The target was the molybdopterin synthase sulfur carrier subunit from Bacteroidota.

Target sequence: MPTLIIPTPLRKFTDSQGTFSAPADTVKSLLASLAEAHPGLKPHLFEDSGALRSFIRVYVGDEDIHALQGEDTPLDGRDDVSIIPAIAGGVGRSIL

Starting nanobody, numbered sequentially rather than by an antibody scheme: EVQLVESGGGLVQAGGSLRLSCVASGIILSLVQVAWYRQPPGNERDWVATIAGDDTSYADSVKGRFTVSRDNAKNTLYLQMNSLEPEDTATYYCWDLVYDIWGQGTLVTVSS

Modelled complex:
């Protein structure tokens, strides 16, 4: 099963778990399984349309899914998927 | 350091309106995702609304009555609350997702 790495600010919604694993063949299905298991995440991951929020970046290994097939990016049981809250326009210097 | 400070809470009669403010320092609110939460007396914090850039989402219980907006020049987030009901009585918090920072809260009491 692919493994999803939960960023620290969102772990309050996953019973303090740093990882989540479920059967999934795409990024989209893995994220859907996460939100079903932990509904408190939905308003912070997804817009009302169901699309991933623009300030939420998702990586498969070291690759941003925007450079892959987006949410349709296929997964296998060895893949690590990361959710990274982002700053608009890049990495977080203005947050610091 | 990142700080969020809520204000504007108070006592209001049912059917009334109130505008809450969340003033930020140490971050630029237009560049991050922020949410409003509320904690009714004796209950857990409930999600109210999220704003990310120009995109907003609302809990079903407040849709059509509450509006989030942001004044970038003042680095301030607002929650306009209209048609208030006693069930809206709670301490209201703003929350910054990136740094996981909460304000101290502002109390809203809606009397019948």
């Amino acid at each position: 099963m692919p493994t999803l790495i939960i960023p620290t600010p969102l772990r309050k919604f996953t019973d303090s778990q740093g990882t989540f694993s479920a059967p999934a063949d795409t990024v989209k299905s893995l994220l859907a399984s996460l939100a079903e298991a932990h509904p408190g995440l939905k308003p912070h991951l997804f817009e009302d349309s169901g699309a991933l929020r623009s300030f939420i970046r998702v990586y498969v290994g070291d690759e941003d899914i925007h450079a892959l097939q987006g949410e349709d990016t296929p997964l296998d049981g060895r893949d690590d998927v990361s959710i990274i809250p982002a700053i608009a326009g890049g990495v977080g210097r203005s947050i610091l | 350091e990142v700080q969020l400070v809520e204000s504007g809470g108070g006592l209001v009669q049912a059917g009334g309106s109130l505008r809450l403010s969340c003033v930020a320092s140490g971050i630029i609110l237009s560049l991050v995702q922020v949410a409003w939460y509320r904690q009714p007396p004796g209950n857990e914090r409930d999600w109210v609304a999220t704003i990310a850039g120009d995109d907003t989402s609302y809990a079903d219980s407040v849709k059509g009555r509450f509006t989030v907006s942001r004044d970038n020049a003042k680095n301030t987030l607002y929650l306009q609350m209209n048609s208030l009901e006693p069930e809206d009585t709670a301490t209201y918090y703003c929350w910054d997702l990136v740094y996981d920072i909460w304000g101290q809260g502002t109390l809203v009491t809606v009397s019948s």

All structures and binding changes described here were predicted by computation, not measured.

The first variant, Q33F+V98W, altered the binder's CDR1 and CDR3. Q33 had hydrogen-bonded to the backbone of target H44 and rested against target F55, while V98 had touched target I95. With both mutations in place, predicted binding was far weaker than for the parent sequence, which was kept. No reliable binding mode emerged. Losing a hydrogen bond and adding aromatic bulk were both plausible causes.

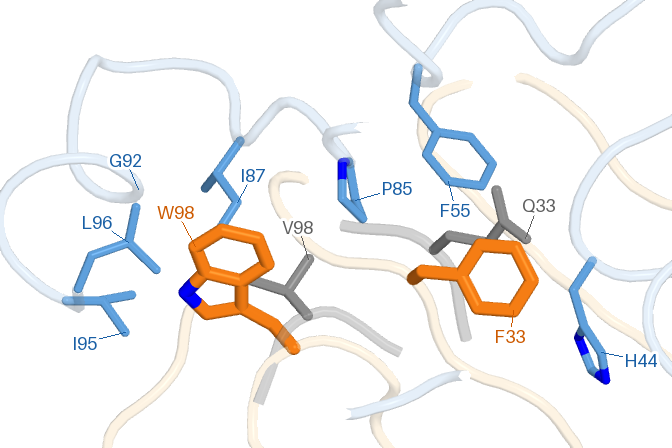
Q33F+V98W near target H44, F55 and I95, with old side chains in gray, new ones in orange and target residues in blue. These views use one predicted model apiece and draw its polar contacts as dashes; the description keeps to bonds found in a majority of the models.

G53E placed an acidic side chain in CDR2, where the glycine had only grazed target F55. In silico, it left affinity about the same, and it was not retained. E53 hydrogen-bonded to target S54 and leaned on F55, and binder T50 gained a hydrogen bond to target H44. The cost of ordering a flexible, well-solvated glutamate may have offset these additions.

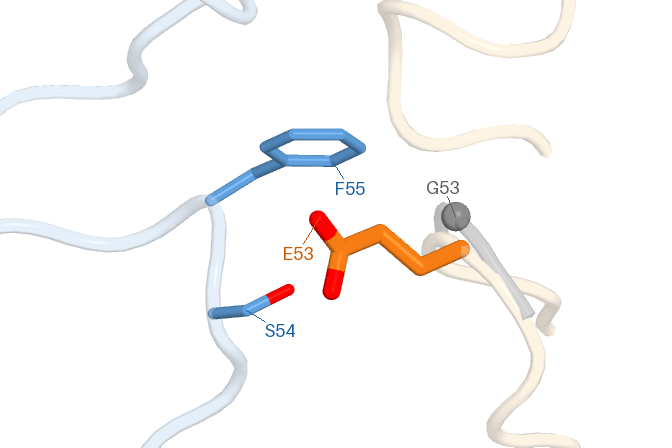
G53E beside target S54 and F55.

L31F+A52H+L97P touched all three CDRs. L31 had contacted target I87 and A88, with a backbone-to-backbone hydrogen bond to A88; A52 had met target F55; and L97 had lain against target L10 and P85. Incorporating these mutations was predicted to reduce affinity sharply, and they were dropped. The model could not place this binder with confidence. Larger rings may have crowded the interface, or proline may have distorted CDR3.

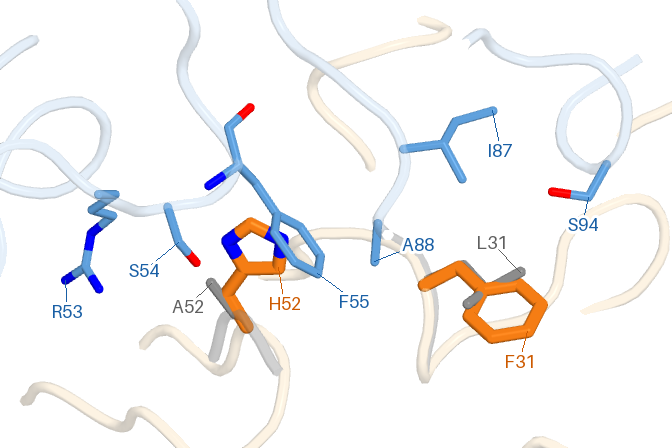
L31F+A52H near target F55, I87 and A88, with the variant overlaid on the parent's pose.

Q33L changed only the CDR1 glutamine that had bonded to the backbone of target H44 and touched F55. It greatly weakened modelled binding and was discarded. No dependable complex was found. Leucine is close to glutamine in size but branches earlier and cannot hydrogen-bond through its side chain, suggesting that this position needed a polar tip, a slimmer shape or both.

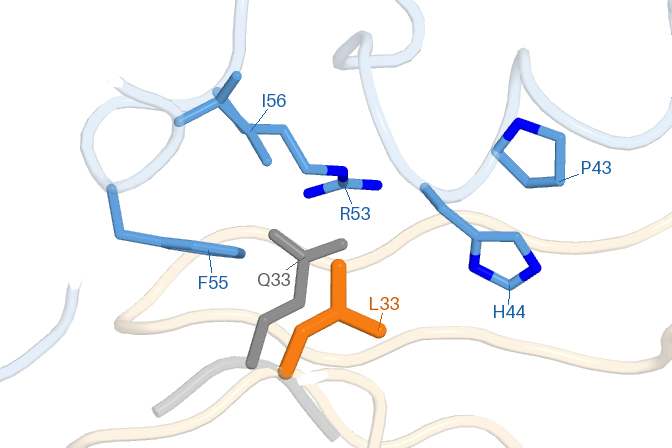
Q33L near target H44 and F55.

Y99N replaced a CDR3 tyrosine that had lain against target I95 and L96 and hydrogen-bonded to the L96 backbone. Predicted affinity stayed roughly as it was, and the parent sequence stood. N99 made no consistent contact, while binder L97 picked up target H44. The tyrosine's hold on the target's C-terminal tail had probably been worth little, as is common with flexible chain ends.

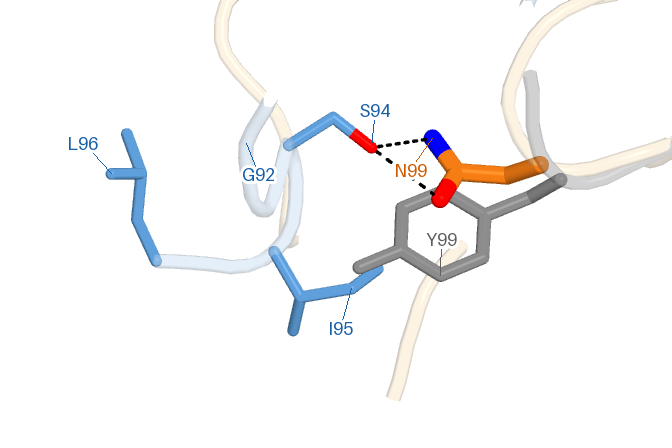
Y99N near target I95 and L96.

I27S+Q33N+T50P combined mutations in CDR1 and CDR2. I27 had no lasting target contact, Q33 had engaged target H44 and F55, and T50 had rested on target R53. For this variant, computed affinity declined steeply, so it was set aside. Its placement on the target was uncertain. Asparagine may have been too short to reach H44, and proline could have disrupted the strand leading into CDR2.

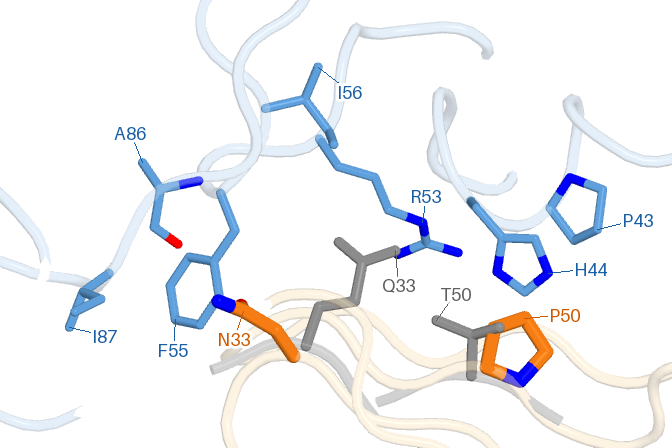
Q33N+T50P near target H44, R53 and F55, with the variant overlaid on the parent's pose.

L31I+W95Q+D100I changed the CDR1 leucine beside target I87 and A88, along with two CDR3 residues. W95 had lain against target F13 and H44, and D100 had touched target P9 and formed a salt bridge with K12. With these mutations in place, predicted binding was weaker than for the parent sequence, and they were not kept. The binder adopted a different pose: I31 met target Y59, D62 and I84, I100 met target T8, and Q95 had no stable partner. Removing an aromatic surface and a charge pair together probably loosened the original grip on the target's helices.

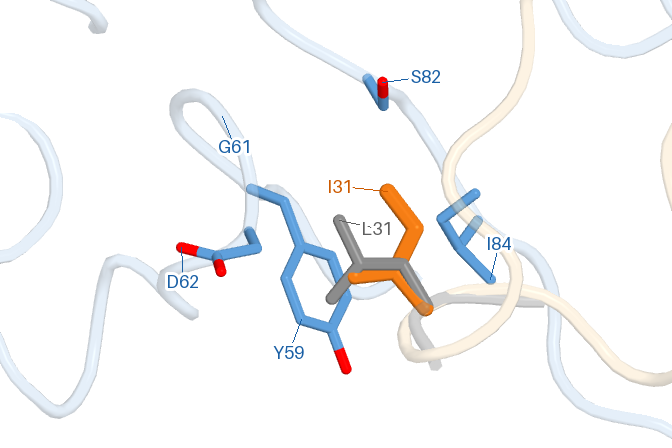
L31I near target Y59, D62 and I84, with the parent overlaid on the variant's pose.

A35R+D55F+V98Y enlarged a residue in each CDR. A35 had just brushed target H44, and V98 had touched target I95. D55 had formed a salt bridge with target R53 while lying against the like-charged E47. In silico, the combination lowered affinity drastically and was abandoned. No credible pose remained. Phenylalanine could not keep the salt bridge, and arginine may have been too long for the space beside H44.

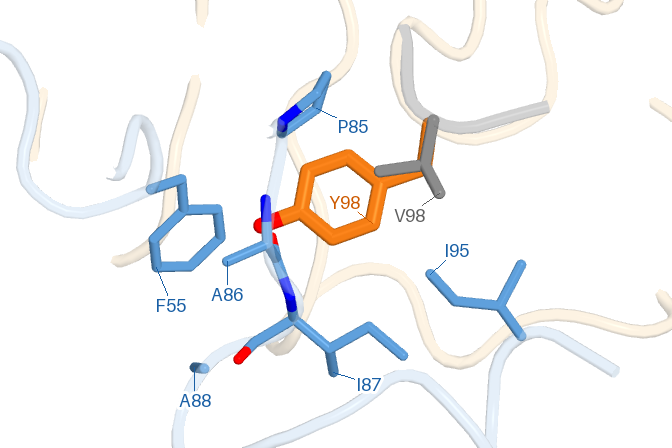
V98Y near target P85, I87 and I95, with the variant overlaid on the parent's pose.

G53F+D55L made CDR2 more hydrophobic, replacing the glycine at the edge of target F55 and the aspartate paired with target R53. Incorporating the pair was expected to cut affinity severely, so the parent sequence remained. The model did not settle on a binding mode. Any relief of repulsion from target E47 seemingly failed to cover the lost salt bridge, although the phenylalanine could also have been responsible.

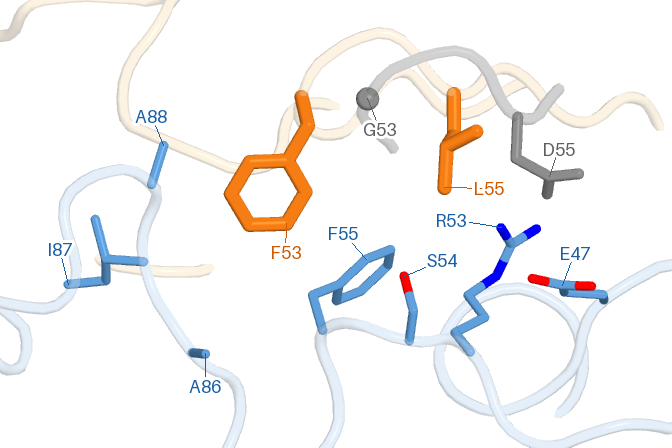
G53F+D55L near target E47, R53 and F55.

T50I+L97E exchanged the CDR2 threonine against target R53 and the CDR3 leucine against target L10 and P85. It weakened predicted binding by a wide margin and was not carried forward. No trustworthy complex resulted. Burying a carboxylate against leucine and proline would strip away its water without offering a partner, a likely penalty, though T50I was never tested separately.

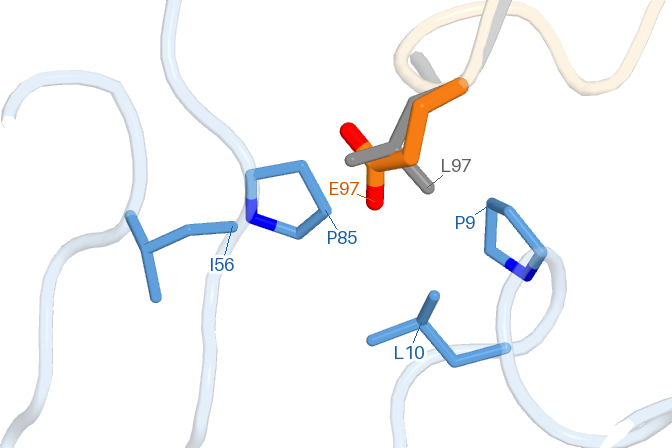
L97E near target L10 and P85, with the variant overlaid on the parent's pose.

T56I altered a CDR2 residue that had only skimmed target D48. This mutation improved predicted affinity, and the variant became the parent sequence. Binder I56 still hardly reached D48. Binder T50 gained a hydrogen bond to target H44, but that bond had also appeared with G53E without benefit, so the contacts did not explain the gain.

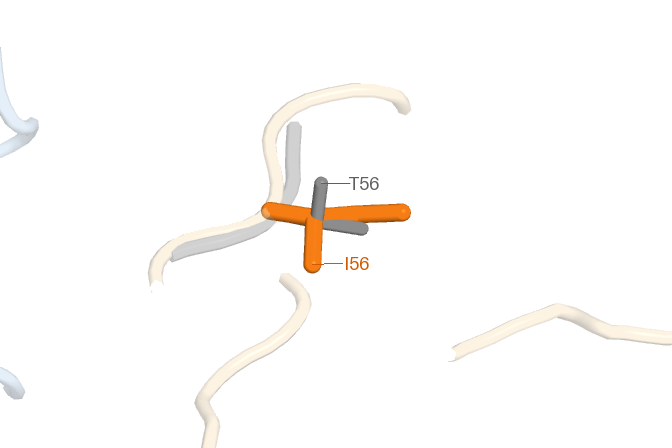
T56I, with no target residue close enough to be drawn.

V98I slightly enlarged a CDR3 valine that, in the new parent sequence, rested on target I87. For this variant, modelled affinity held about steady, and valine was kept. I98 spread across target P85, A86 and I87, while binder Y99 lost its contact with I87. One hydrophobic contact seemed to have been traded for another.

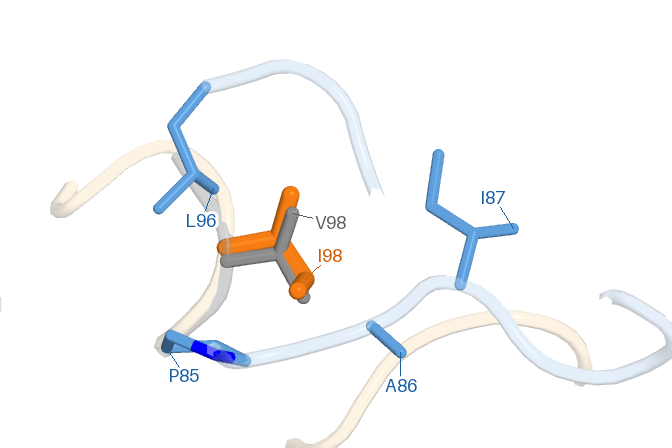
V98I beside target P85, A86 and I87.

L31T+A52G shortened the CDR1 leucine that had engaged target I87 and A88 and the CDR2 alanine that had met target F55. With both in place, predicted binding was stronger than for the parent sequence, and both were carried forward. T31 preserved the contact and backbone hydrogen bond with A88, while G52 only brushed target R53 and F55. Binder V32 now reached target I87, and binder D55 gained a backbone hydrogen bond to R53. Smaller residues may have let the loops settle closer, though neither mutation could be credited alone.

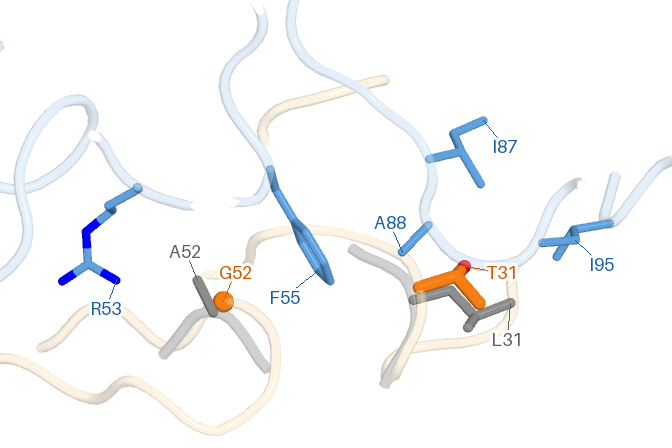
L31T+A52G near target R53, F55, I87 and A88.

I27Y+Q33E+G53D added an aromatic residue and two acids across CDR1 and CDR2. I27 had no regular partner, Q33 had bonded to the backbone of target H44 and touched F55, and G53 had grazed F55. In silico, the combination raised affinity, and it became the parent sequence. Y27 still made no steady contact. E33 hydrogen-bonded to H44 and lay against both H44 and F55, while D53 touched F55 and made a backbone hydrogen bond to target S54. Binder D55 also bonded to the S54 backbone, binder T50 switched its hydrogen bond from H44 to the backbone of target P43, and binder Y99 slipped off target I87. The reorganized polar network was a likely source of the gain, with individual contributions unresolved.

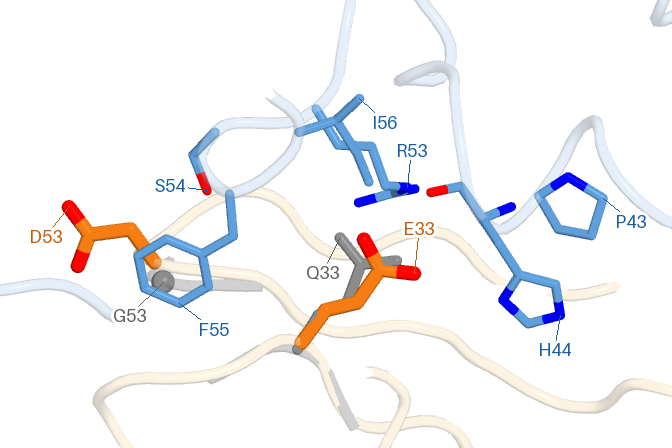
Q33E+G53D near target P43, H44, S54 and F55.

E33P+D100E replaced the CDR1 glutamate bonded to target H44 and lengthened the CDR3 aspartate that met target P9 and K12. Incorporating them was predicted to reduce affinity heavily, and neither was kept. The binder could not be positioned reliably. Since D100E preserved the charge, proline was the likelier culprit: it removed the polar side chain and constrained the backbone.

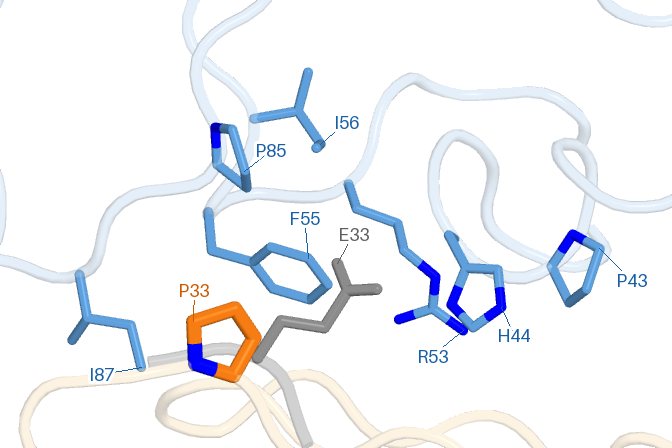
E33P near target H44 and F55.

T31N+E33Q+I56W changed the CDR1 residues bonded to target A88 and H44, plus the CDR2 isoleucine at the fringe of target D48 and R53. It weakened computed binding greatly and was dropped. N31 and Q33 still touched A88 and F55, respectively, but neither kept its hydrogen bond, and W56 scarcely reached R53. Binder V32 lost target I87, while binder D53 and S57 lost their bonds to target S54 and D48. Glutamine had served at position 33 earlier, so its effect may have depended on the mutations around it.

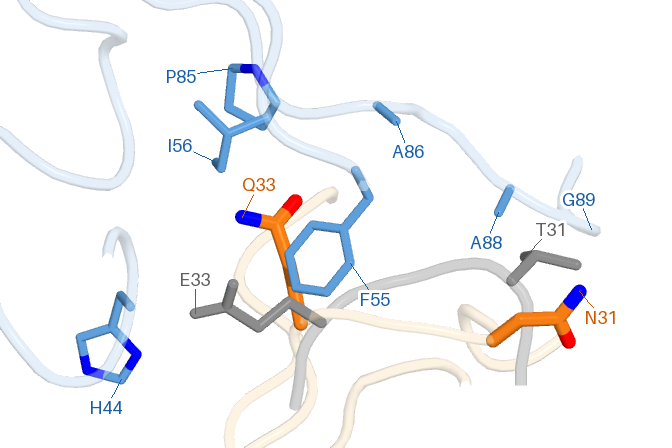
T31N+E33Q near target H44, F55 and A88.

T31Q+A35H+G52D enlarged three small residues in CDR1 and CDR2. T31 had held target A88, A35 had brushed target H44, and G52 had skimmed target R53, S54 and F55. Predicted affinity fell a long way, leaving the parent sequence in place. Yet Q31 kept the A88 bond and reached I87, H35 hydrogen-bonded to H44, and D52 formed a salt bridge with R53 and bonded to the S54 backbone. Meanwhile binder E33, T50 and D53 lost their hydrogen bonds to target H44, P43 and S54. The newcomers appeared to displace a network that had fitted better.

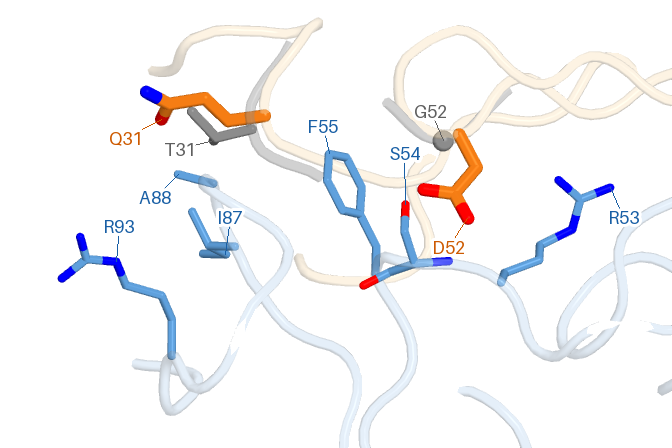
T31Q+G52D near target R53, S54, I87 and A88.

D53T+D55G removed two CDR2 acids. D53 had engaged target S54 and F55, while D55 had formed the salt bridge with target R53 and hydrogen bonds with R53 and S54. For this variant, expected affinity declined sharply, and it was discarded. T53 made only glancing contact, and G55 retained just the backbone bond to R53. Binder D54 now lay against the like-charged target E47. Binder V32 gained target F55, but binder T31 lost target A88 and T50 lost its bond to target P43. Weakening the CDR2 attachment probably shifted the wider interface.

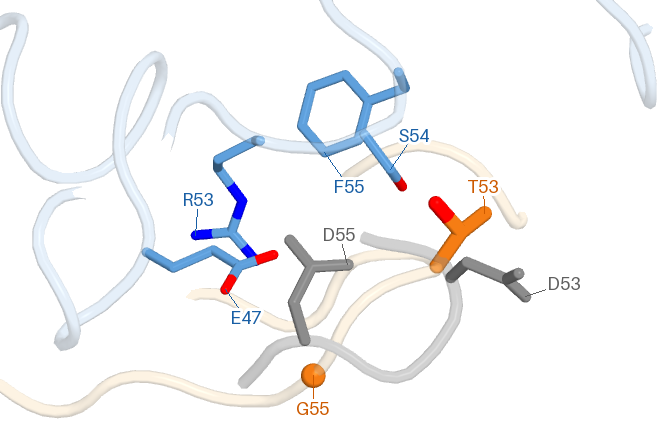
D53T+D55G near target E47, R53, S54 and F55.

I28L+T50K+Y99F again spanned the CDRs. I28 had no consistent contact, T50 had bonded to the backbone of target P43 and rested on R53, and Y99 had only brushed target I87. With these mutations in place, modelled binding was much weaker than for the parent sequence, which was retained. No convincing pose was found. The other two changes were conservative, so suspicion fell on the long, positive lysine introduced beside target R53.

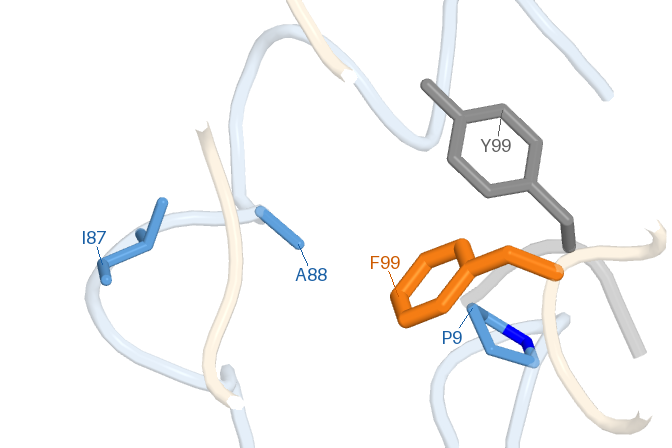
Y99F near target P9, I87 and A88.

The best design overall carried I27Y+L31T+Q33E+A52G+G53D+T56I. It had a confidently modelled interface and was predicted to bind far better than the starting nanobody.

Final sequence: EVQLVESGGGLVQAGGSLRLSCVASGYILSTVEVAWYRQPPGNERDWVATIGDDDISYADSVKGRFTVSRDNAKNTLYLQMNSLEPEDTATYYCWDLVYDIWGQGTLVTVSS

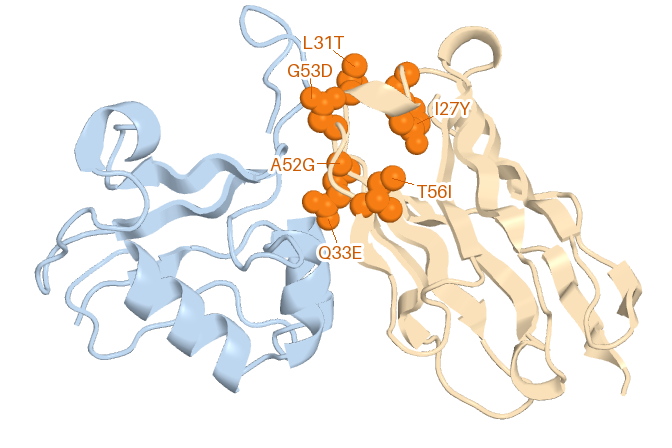
The final complex, with the target in pale blue, the binder in pale orange and side chains that differ from the start as orange spheres.

The predictions favored a binder that met the target's helices with aromatic and hydrophobic side chains. Binder Y37 and W95 covered target F13 and H44, W47 met target P43, and L97 lay against target L10 and P85, with D100 pairing with target K12 nearby. Valine or isoleucine served equally at binder position 98, beside target P85 and I87.

Around target H44 and the R53 to F55 loop, the predictions favored precisely placed polar groups: a long hydrogen-bonding side chain at binder position 33, glutamate in the best design, together with T50, D53, D55 and S57. They also favored small residues at binder positions 35 and 52, a preserved backbone bond from position 31 to target A88, and isoleucine over threonine at binder position 56. Binder Y99 appeared dispensable.

The changes to avoid were a hydrophobic residue at binder position 33, loss of the acid at 55, charge at 97, replacement of T50, and prolines or extra bulk within the interface. Only the first was isolated by a single mutation, so the others remained inferences from combinations. Across the variants, added contacts did not reliably improve predicted binding, particularly when existing hydrogen bonds were lost along the way.